Our target is pyridoxamine 5'-phosphate oxidase from Nocardia, or possibly one domain of it: MKKLSTISDTECRVLLRSVPVARIAYLEDGVPAIRPINFTVAGDRIVVWTVPGAHGSAVTGQTVAVQVDRIDPDSHSGWTVLITGPATAISDIDELVAAADIPRRPWVTTPHDQVIGIDIERISGLRLPPAP

Our starting binder is a nanobody: QVQLVESGGGVVQAGGSLRLSCAASGSLFSYNIMAWYRQAPGNVRRLVAAIFSRSGETNYEDSVRGRFTISRDNAENTVSLQMNSLKPEDTAIYYCNVMQIIPAKGPTIDSWGQGTQVTVSS

Predicted starting complex, target first:
């Protein structure tokens, strides 16, 4: 039987920055949706420029979940980090770029796209041991 | 691939200091996180401190904040851990770690050193 161990808040925040892709879970018209996102970390926020297949307005105004992981498909070992927090539109992108390791001018495909910030209200992680 | 060699471990009295060093050899992608982990007997390996290559941002486990300082030299591809005010509970094998972030390659690549023993006697 695999033994799961918890990952400290500090290590979760380090691991969060070690991968470029996460999955966001949110309610779209009352129905759960999960979509992949590219993101960066800015202080106590996750910054997302685009949620493929959705407008940012479908995501903001609610508490969302974001999962980041790296799991070896052969050994099943790795880690997962789960973040929960409110999603809001970010109006001061220059401050976030200065605080984060992200490009200063993110691409925007439409004039109505919003940069989404997700406050890290809860963060937790699990380390997955190799399968026997 | 990247090879990591730790040095600087040893035996020290409580209240003393040690400086750990880790040299990375081989090709290291410019986006990386260098870290120190430690493993006490009977416990899982846990993060001590990390430093990001681009920003120089540092992260410390709460139990070491204010006593340990992580630093890196990007020209030499080395990471160091200055450990002050050492306590017996800091006794562990300390491991150097590099997490390479290669955006076009998929999974992040972890590299680990062999470990260096730190023993703090009371």
């Amino acid at each position: 039987m695999k033994k799961l161990s918890t990952i400290s808040d500090t290590e979760c925040r380090v691991l969060l920055r070690s991968v470029p892709v996460a999955r966001i879970a949110y309610l779209e018209d009352g129905v759960p949706a999960i979509r992949p996102i590219n993101f960066t970390v800015a202080g106590d926020r996750i910054v997302v420029w685009t949620v493929p297949g959705a407008h940012g307005s479908a995501v903001t105004g609610q508490t969302v979940a974001v999962q980041v992981d790296r799991i070896d498909p052969d050994s099943h070992s790795g880690w997962t980090v789960l973040i929960t927090g409110p999603a809001t539109a970010i109006s001061d992108i220059d401050e976030l770029v200065a605080a984060a390791d992200i490009p200063r001018r993110p691409w925007v495909t439409t004039p109505h796209d919003q940069v989404i910030g997700i406050d890290i209200e809860r963060i937790s992680g699990l380390r997955l041991p190799p399968a026997p | 691939q990247v090879q990591l060699v730790e040095s600087g471990g040893g035996v020290v009295q409580a209240g003393g200091s040690l400086r750990l060093s880790c040299a990375a050899s081989g090709s290291l992608f410019s986006y990386n996180i260098m870290a120190w982990y430690r493993q006490a007997p009977g416990n899982v390996r846990r993060l001590v401190a990390a430093i990001f290559s681009r920003s120089g941002e540092t992260n410390y486990e709460d139990s070491v904040r204010g006593r340990f300082t992580i630093s890196r030299d990007n020209a030499e591809n080395t990471v160091s851990l200055q450990m002050n005010s050492l306590k017996p509970e800091d006794t562990a094998i300390y491991y150097c770690n590099v997490m390479q972030i290669i955006p076009a390659k998929g999974p992040t690549i972890d590299s680990w050193g062999q470990g260096t023993q730190v023993t703090v006697s009371s």

The site centres on a target helix carrying Thr10, Glu11, Val14, Arg17 and Ser18, with Arg70 on a nearby strand and Asp101 in a loop. The nanobody meets it with its framework and three binding loops, CDR1 to CDR3. Numbering is sequential along each chain, with no antibody scheme.

Every structure here is predicted, and every outcome is computed from those structures rather than measured. Each trial makes swaps in the binder and is compared with the parent, the best design so far.

## Trial 1

We begin in CDR3 with M99V and I101V. Met99 grazes the target's Val14, Leu15 and Ser18, while Ile101 packs against Ser18. In silico, the pair should raise affinity, and both swaps carry forward.

Val99 only brushes Ser18 and Val101 brushes Arg17, but the binder's Leu47 gains a backbone hydrogen bond to the target's Glu11. Perhaps smaller side chains let the nanobody settle better against the helix.

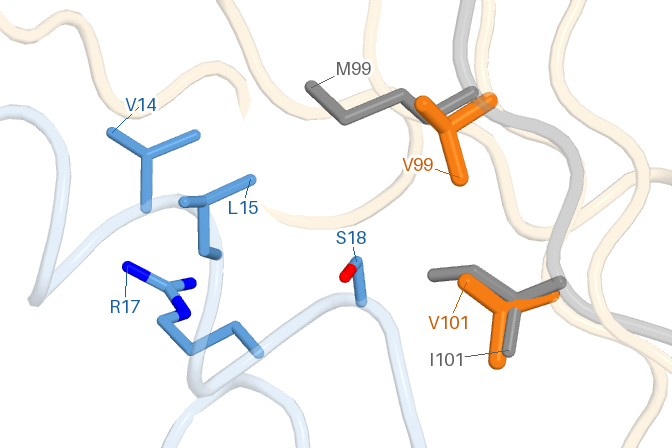
M99V and I101V by the target's Val14, Leu15, Arg17 and Ser18, with old side chains gray, new ones orange and target residues blue. Dashes in these pictures mark polar contacts in a single prediction; the description keeps to bonds found in a majority of the models.

## Trial 2

Next come F52R and S55G in CDR2. Phe52 lies against the target's Arg17, and Ser55 grazes its Asp101. Compared with the parent, this binder shows a large predicted loss of affinity.

No reliable pose emerges. Arginine may be repelled by Arg17, and glycine may loosen the loop, but we cannot separate the two.

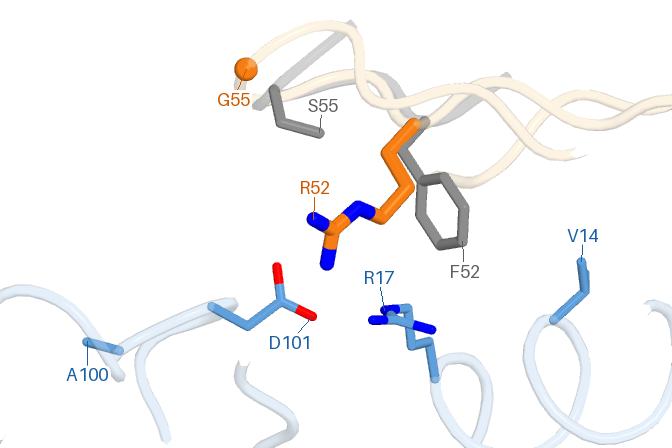
F52R and S55G near the target's Val14, Arg17 and Asp101.

## Trial 3

Now take Y31F in CDR1 and I109Y in CDR3. Tyr31 just reaches the target's Asp101, and Ile109 has no lasting contact. The computed verdict is essentially unchanged binding, so we keep the parent.

Phe31 packs against the target's Pro103, Tyr109 stays clear, and the binder's Thr108 gains a hydrogen bond to the target's Arg70. Extra contacts need not bring a gain.

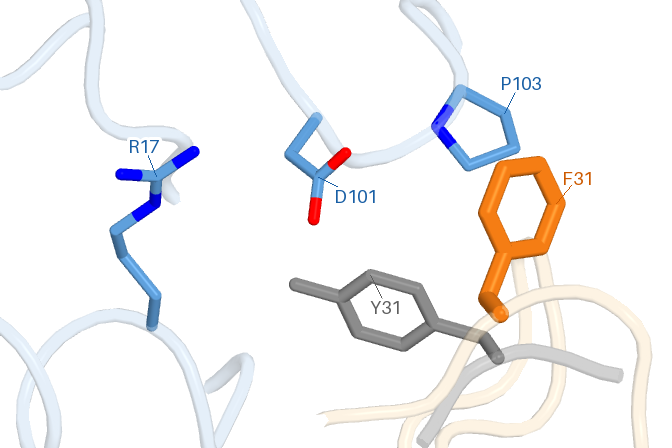
Y31F near the target's Arg17, Asp101 and Pro103.

## Trial 4

S55V replaces the serine that grazes the target's Asp101. For this variant, predicted affinity declines.

Val55 makes no stable contact, although the binder's Tyr31 now rests on the target's Ile102. A branched, greasy side chain may suit this turn poorly, but the contacts explain little.

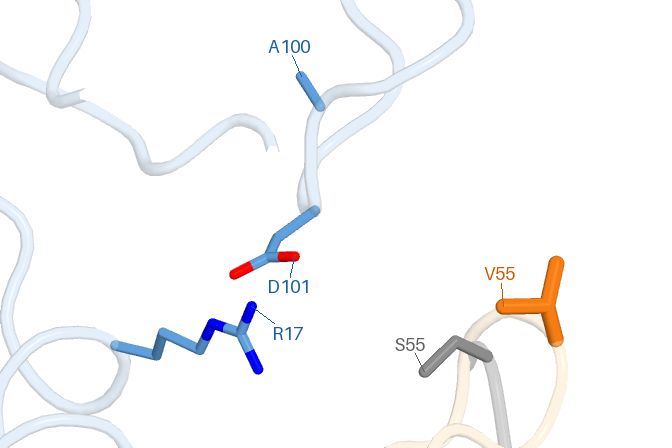
S55V near the target's Arg17, Ala100 and Asp101.

## Trial 5

Here we pair Y31W with A50I. Tyr31 skims the target's Asp101, and Ala50, in CDR2, sits against its Val14. With these swaps, the modelled binder holds the target far less firmly.

The model cannot place it with confidence. Both residues grow, and crowding against Val14 is plausible, though tryptophan could also be responsible.

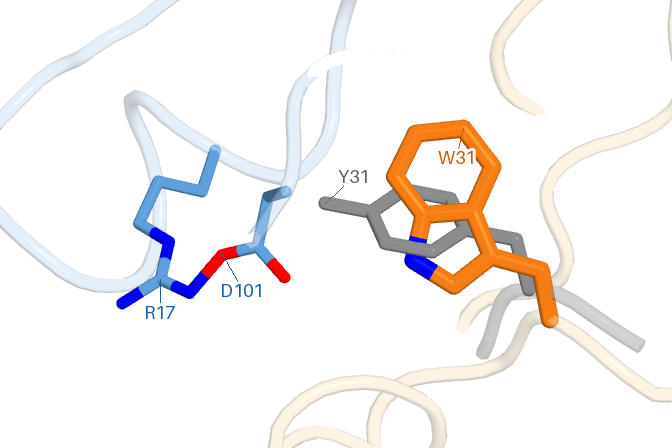
Y31W, laid onto the parent's pose, near the target's Arg17 and Asp101.

## Trial 6

F52W changes only the ring lying against the target's Arg17. In silico, it should lower affinity sharply.

We get no trustworthy pose. Tryptophan is still aromatic, so the likely trouble is that its larger ring does not fit beside the helix.

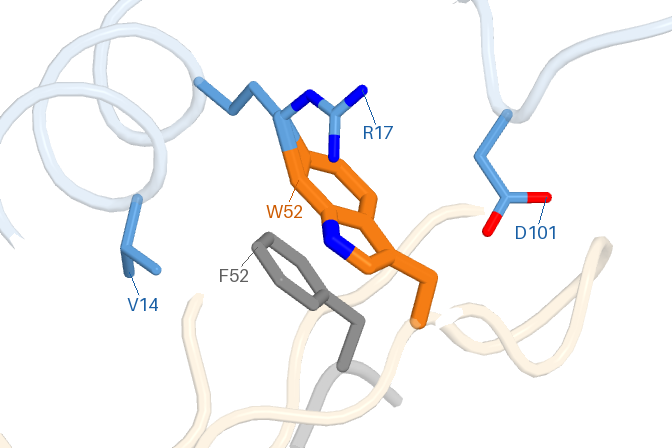
F52W near the target's Val14, Arg17 and Asp101.

## Trial 7

Y31S replaces the tyrosine skimming the target's Asp101, and A104P changes a CDR3 residue with no regular contact. Against the parent, the pair shows a predicted loss of affinity.

Neither new residue engages the target. Losing the ring or stiffening CDR3 could be the cost; the contacts leave that open.

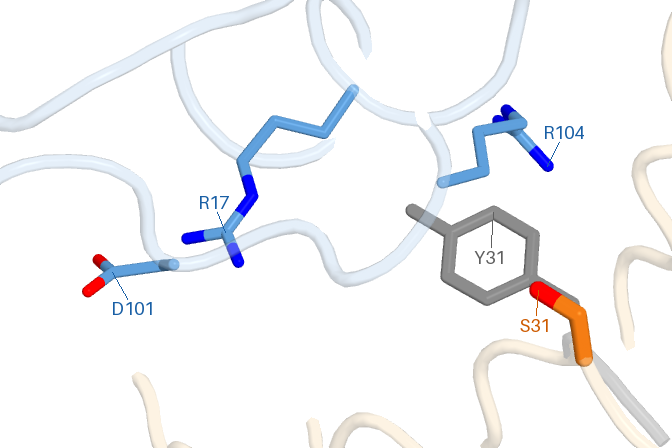
Y31S near the target's Arg17, Asp101 and Arg104.

## Trial 8

Q100R and D110E both lie in CDR3. Gln100 stays off the target, while Asp110 forms a salt bridge with its Arg70. The computed verdict is improved binding, and this becomes the parent.

Glu110 keeps the bridge and also packs against Arg70, the binder's Val101 now meets the target's Pro20, and Arg100 makes no lasting contact. Glutamate's extra reach may help, though Arg100 could contribute indirectly.

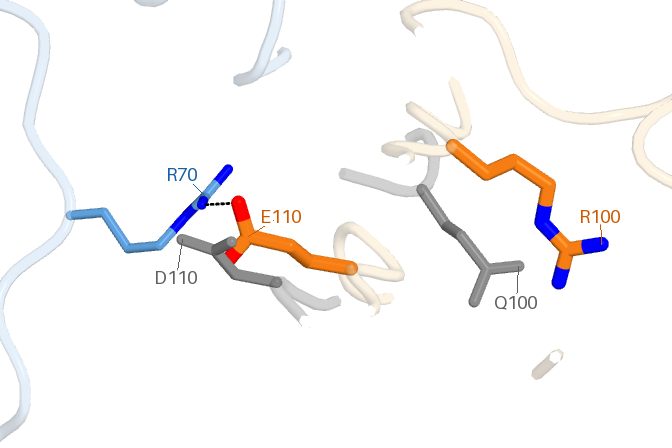
D110E and Q100R with the target's Arg70.

## Trial 9

A50Y and N59L change two CDR2 residues that rest on the target's Val14. For this variant, predicted affinity falls steeply.

No dependable pose is found. As in trial 5, position 50 has grown, which suggests little room there, but neither trial tests it alone.

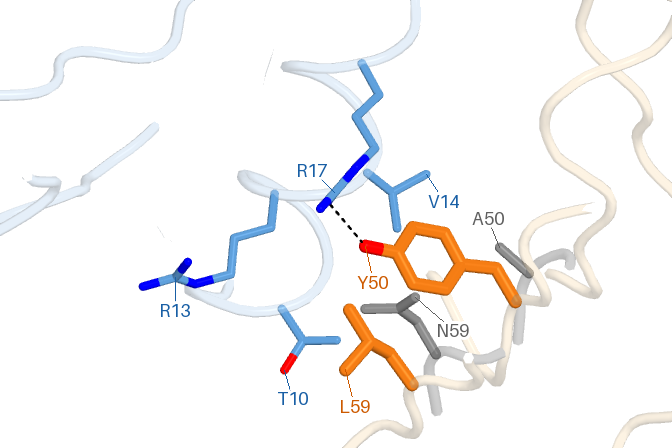
A50Y and N59L near the target's Thr10, Arg13, Val14 and Arg17.

## Trial 10

P107Y replaces a CDR3 proline that has no steady hold on the target. With this swap, the binder is predicted to grip more firmly, and we carry it forward.

Tyr107 only brushes the target's Pro20. So light a touch hardly explains the gain; removing proline may also let the loop relax.

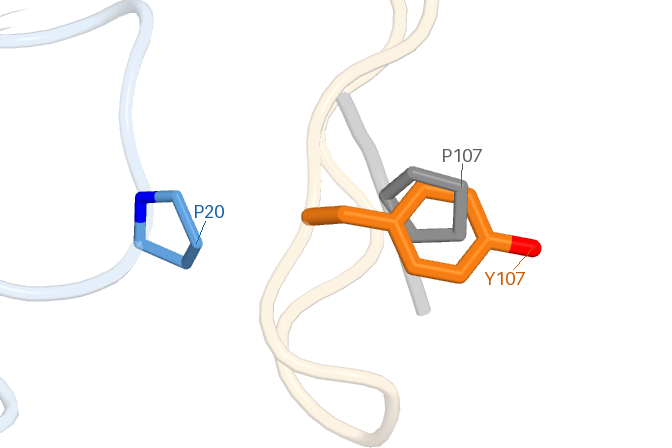
P107Y beside the target's Pro20.

## Trial 11

M34L alters a CDR1 residue that does not engage the target. In silico, it should leave affinity about the same, and the parent stays.

Leu34 makes no contact either, as we might expect of a conservative swap away from the interface.

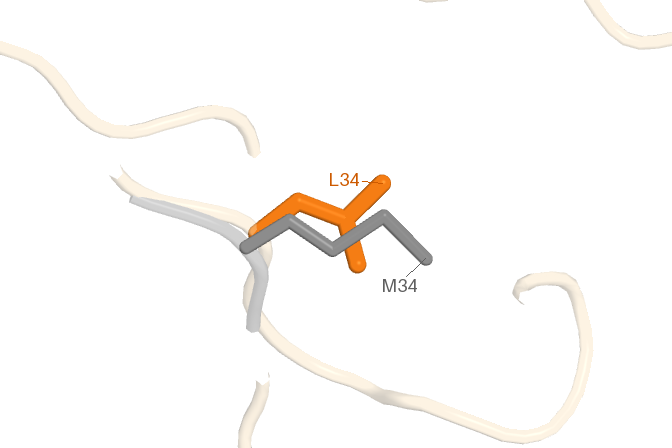
M34L, with no target residue close enough to draw.

## Trial 12

Now consider F52L with Y107V. In this parent, Phe52 packs against the target's Val14 and Arg17, and Tyr107 brushes its Pro20. Relative to the parent, the variant shows a predicted drop in affinity.

Leu52 keeps only Arg17, and Val107 still brushes Pro20. The binder's Ile33 picks up Val14, but its Glu57 loses a salt bridge to Arg17 and its Thr108 stops packing on Arg70. The phenyl ring may help position Arg17, though either swap could matter.

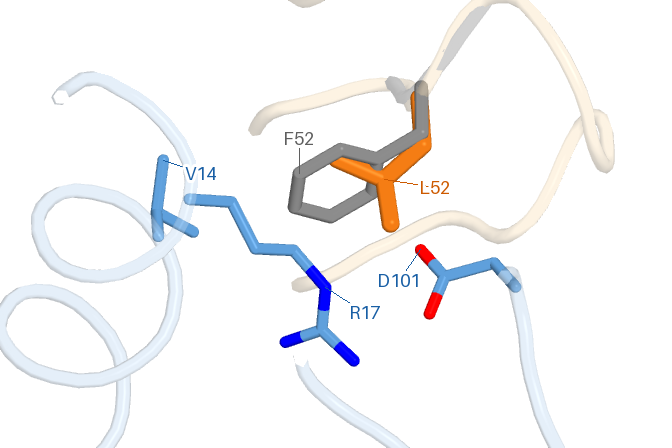
F52L near the target's Val14, Arg17 and Asp101.

## Trial 13

I33L is in CDR1 and R54N in CDR2. Ile33 lies against the target's Arg17 and Ser18, and Arg54 forms a salt bridge with its Asp101. The computed verdict is reduced binding.

Leu33 trades Arg17 for Val14. Asn54 packs against Asp101 and hydrogen-bonds to the backbone of the target's Ala100 and Asp101. Those bonds may not repay the lost charge pair, or the shift at 33 may be costly.

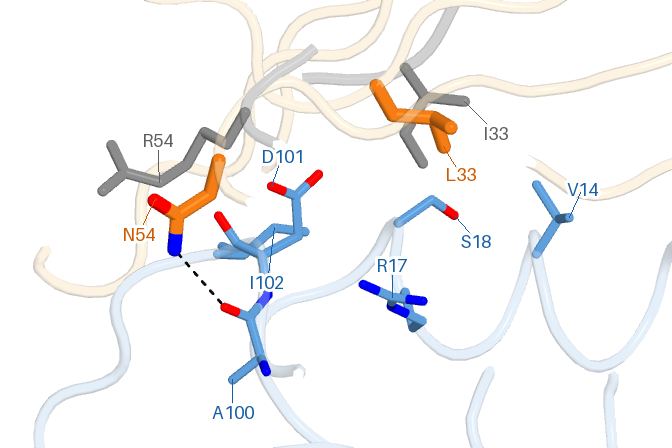
R54N and I33L near the target's Val14, Arg17, Ser18 and Asp101.

## Trial 14

E57H replaces the CDR2 glutamate that pairs with the target's Arg17. For this variant, predicted affinity declines.

His57 makes no lasting contact. With only one swap involved, we have good reason to infer that the salt bridge matters.

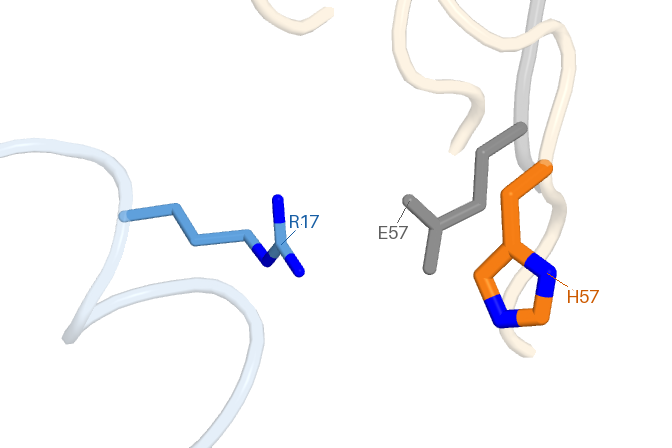
E57H beside the target's Arg17.

## Trial 15

E57Y and N59F change the partner of the target's Arg17 and the asparagine resting on its Val14. With both, the binder is expected to hold on much less firmly.

Tyr57 merely grazes the target's Asp101, while Phe59 spreads over Thr10, Arg13 and Val14. The missing salt bridge probably contributes, though the size of the drop may involve both rings.

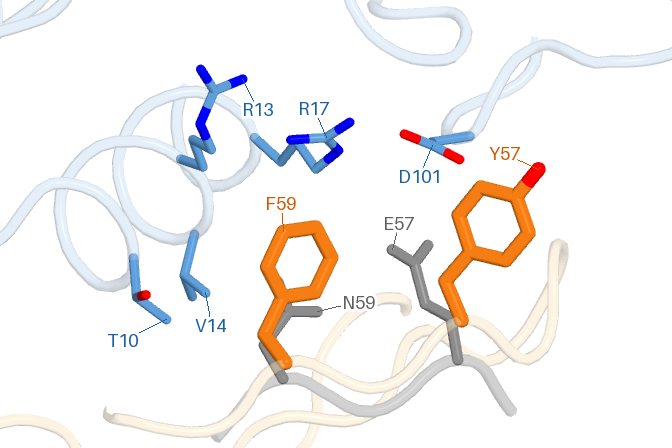
N59F and E57Y near the target's Thr10, Arg13, Val14, Arg17 and Asp101.

## Trial 16

Next are N59Y and V101L. Asn59 touches the target's Val14, and Val101 packs against its Ser18 and Pro20. In silico, these swaps should barely alter affinity, so the parent stands.

Tyr59 covers Thr10 and Val14 and hydrogen-bonds to Arg17, while Leu101 trades Pro20 for Val19. Position 59 can apparently take a ring, although opposing effects could be cancelling.

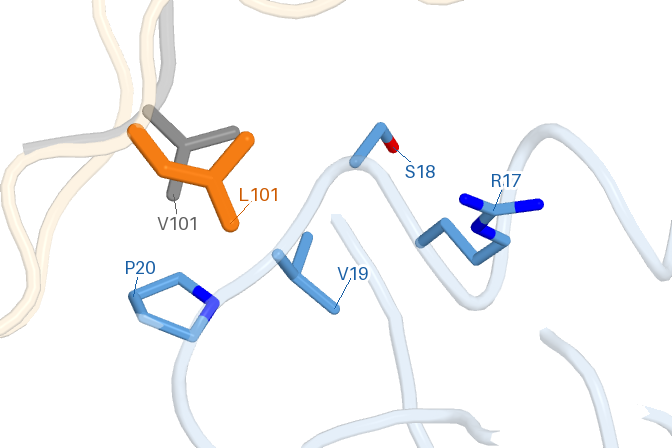
V101L near the target's Arg17, Ser18, Val19 and Pro20.

## Trial 17

Here F52L comes with T108P. Phe52 contacts the target's Val14 and Arg17, while Thr108 hydrogen-bonds to the backbone of its Ser18 and packs against its Arg70. Compared with the parent, this binder shows a predicted loss of affinity.

Leu52 again gives up Val14. Pro108 packs against Val19 and Arg70 but cannot donate a hydrogen bond. Either loss could explain the result.

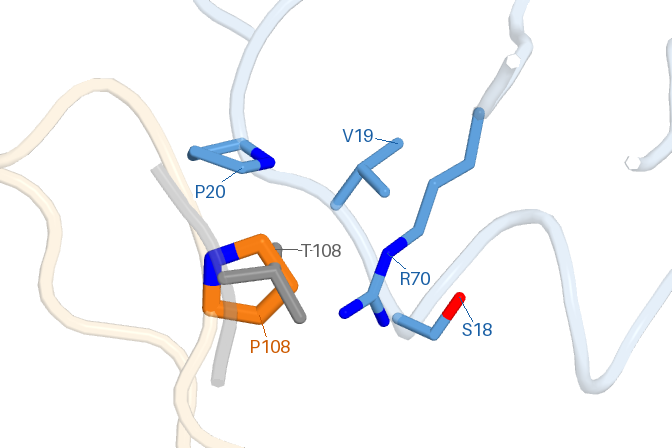
T108P near the target's Ser18, Val19, Pro20 and Arg70.

## What this target wants

The best design comes from trial 10 and carries M99V, Q100R, I101V, P107Y and D110E: QVQLVESGGGVVQAGGSLRLSCAASGSLFSYNIMAWYRQAPGNVRRLVAAIFSRSGETNYEDSVRGRFTISRDNAENTVSLQMNSLKPEDTAIYYCNVVRVIPAKGYTIESWGQGTQVTVSS

Its interface is confidently modelled, and its predicted binding is far better than at the start.

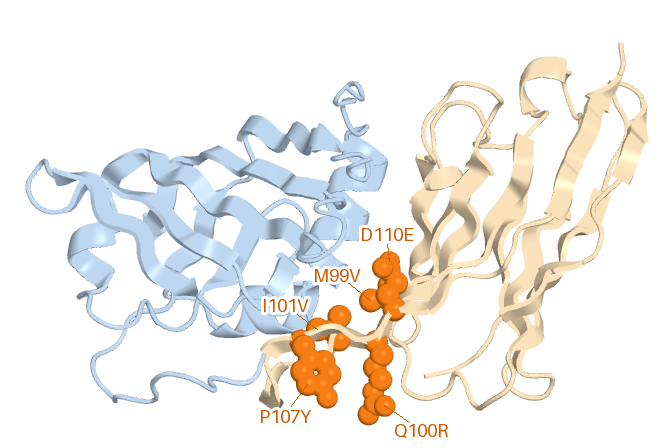
The final complex, with the target pale blue, the binder pale orange and the changed side chains as orange spheres.

The predictions favor a close fit along the target's helix. The binder's Leu47, Ala50, Phe52 and Asn59 cover Val14, while its Ile33, Val99 and Val101 meet Ser18. Position 52 seems to want a ring of phenylalanine's size, and 50 a small side chain, while 59 appears more forgiving.

Around that core, they favor complementary charges: the binder's Glu57 for Arg17, Arg54 for Asp101 and Glu110 for Arg70. Hydrogen bonds complete the modelled interface, from the binder's Thr108 to the Ser18 backbone, and from framework Arg46 and Glu61 to the target's Thr6 and Ser8.

All the predicted gains come from CDR3, including tyrosine in place of proline at 107. The models argue against bulk at 50, tryptophan at 52, valine at 55, and giving up a salt bridge for extra neutral contacts.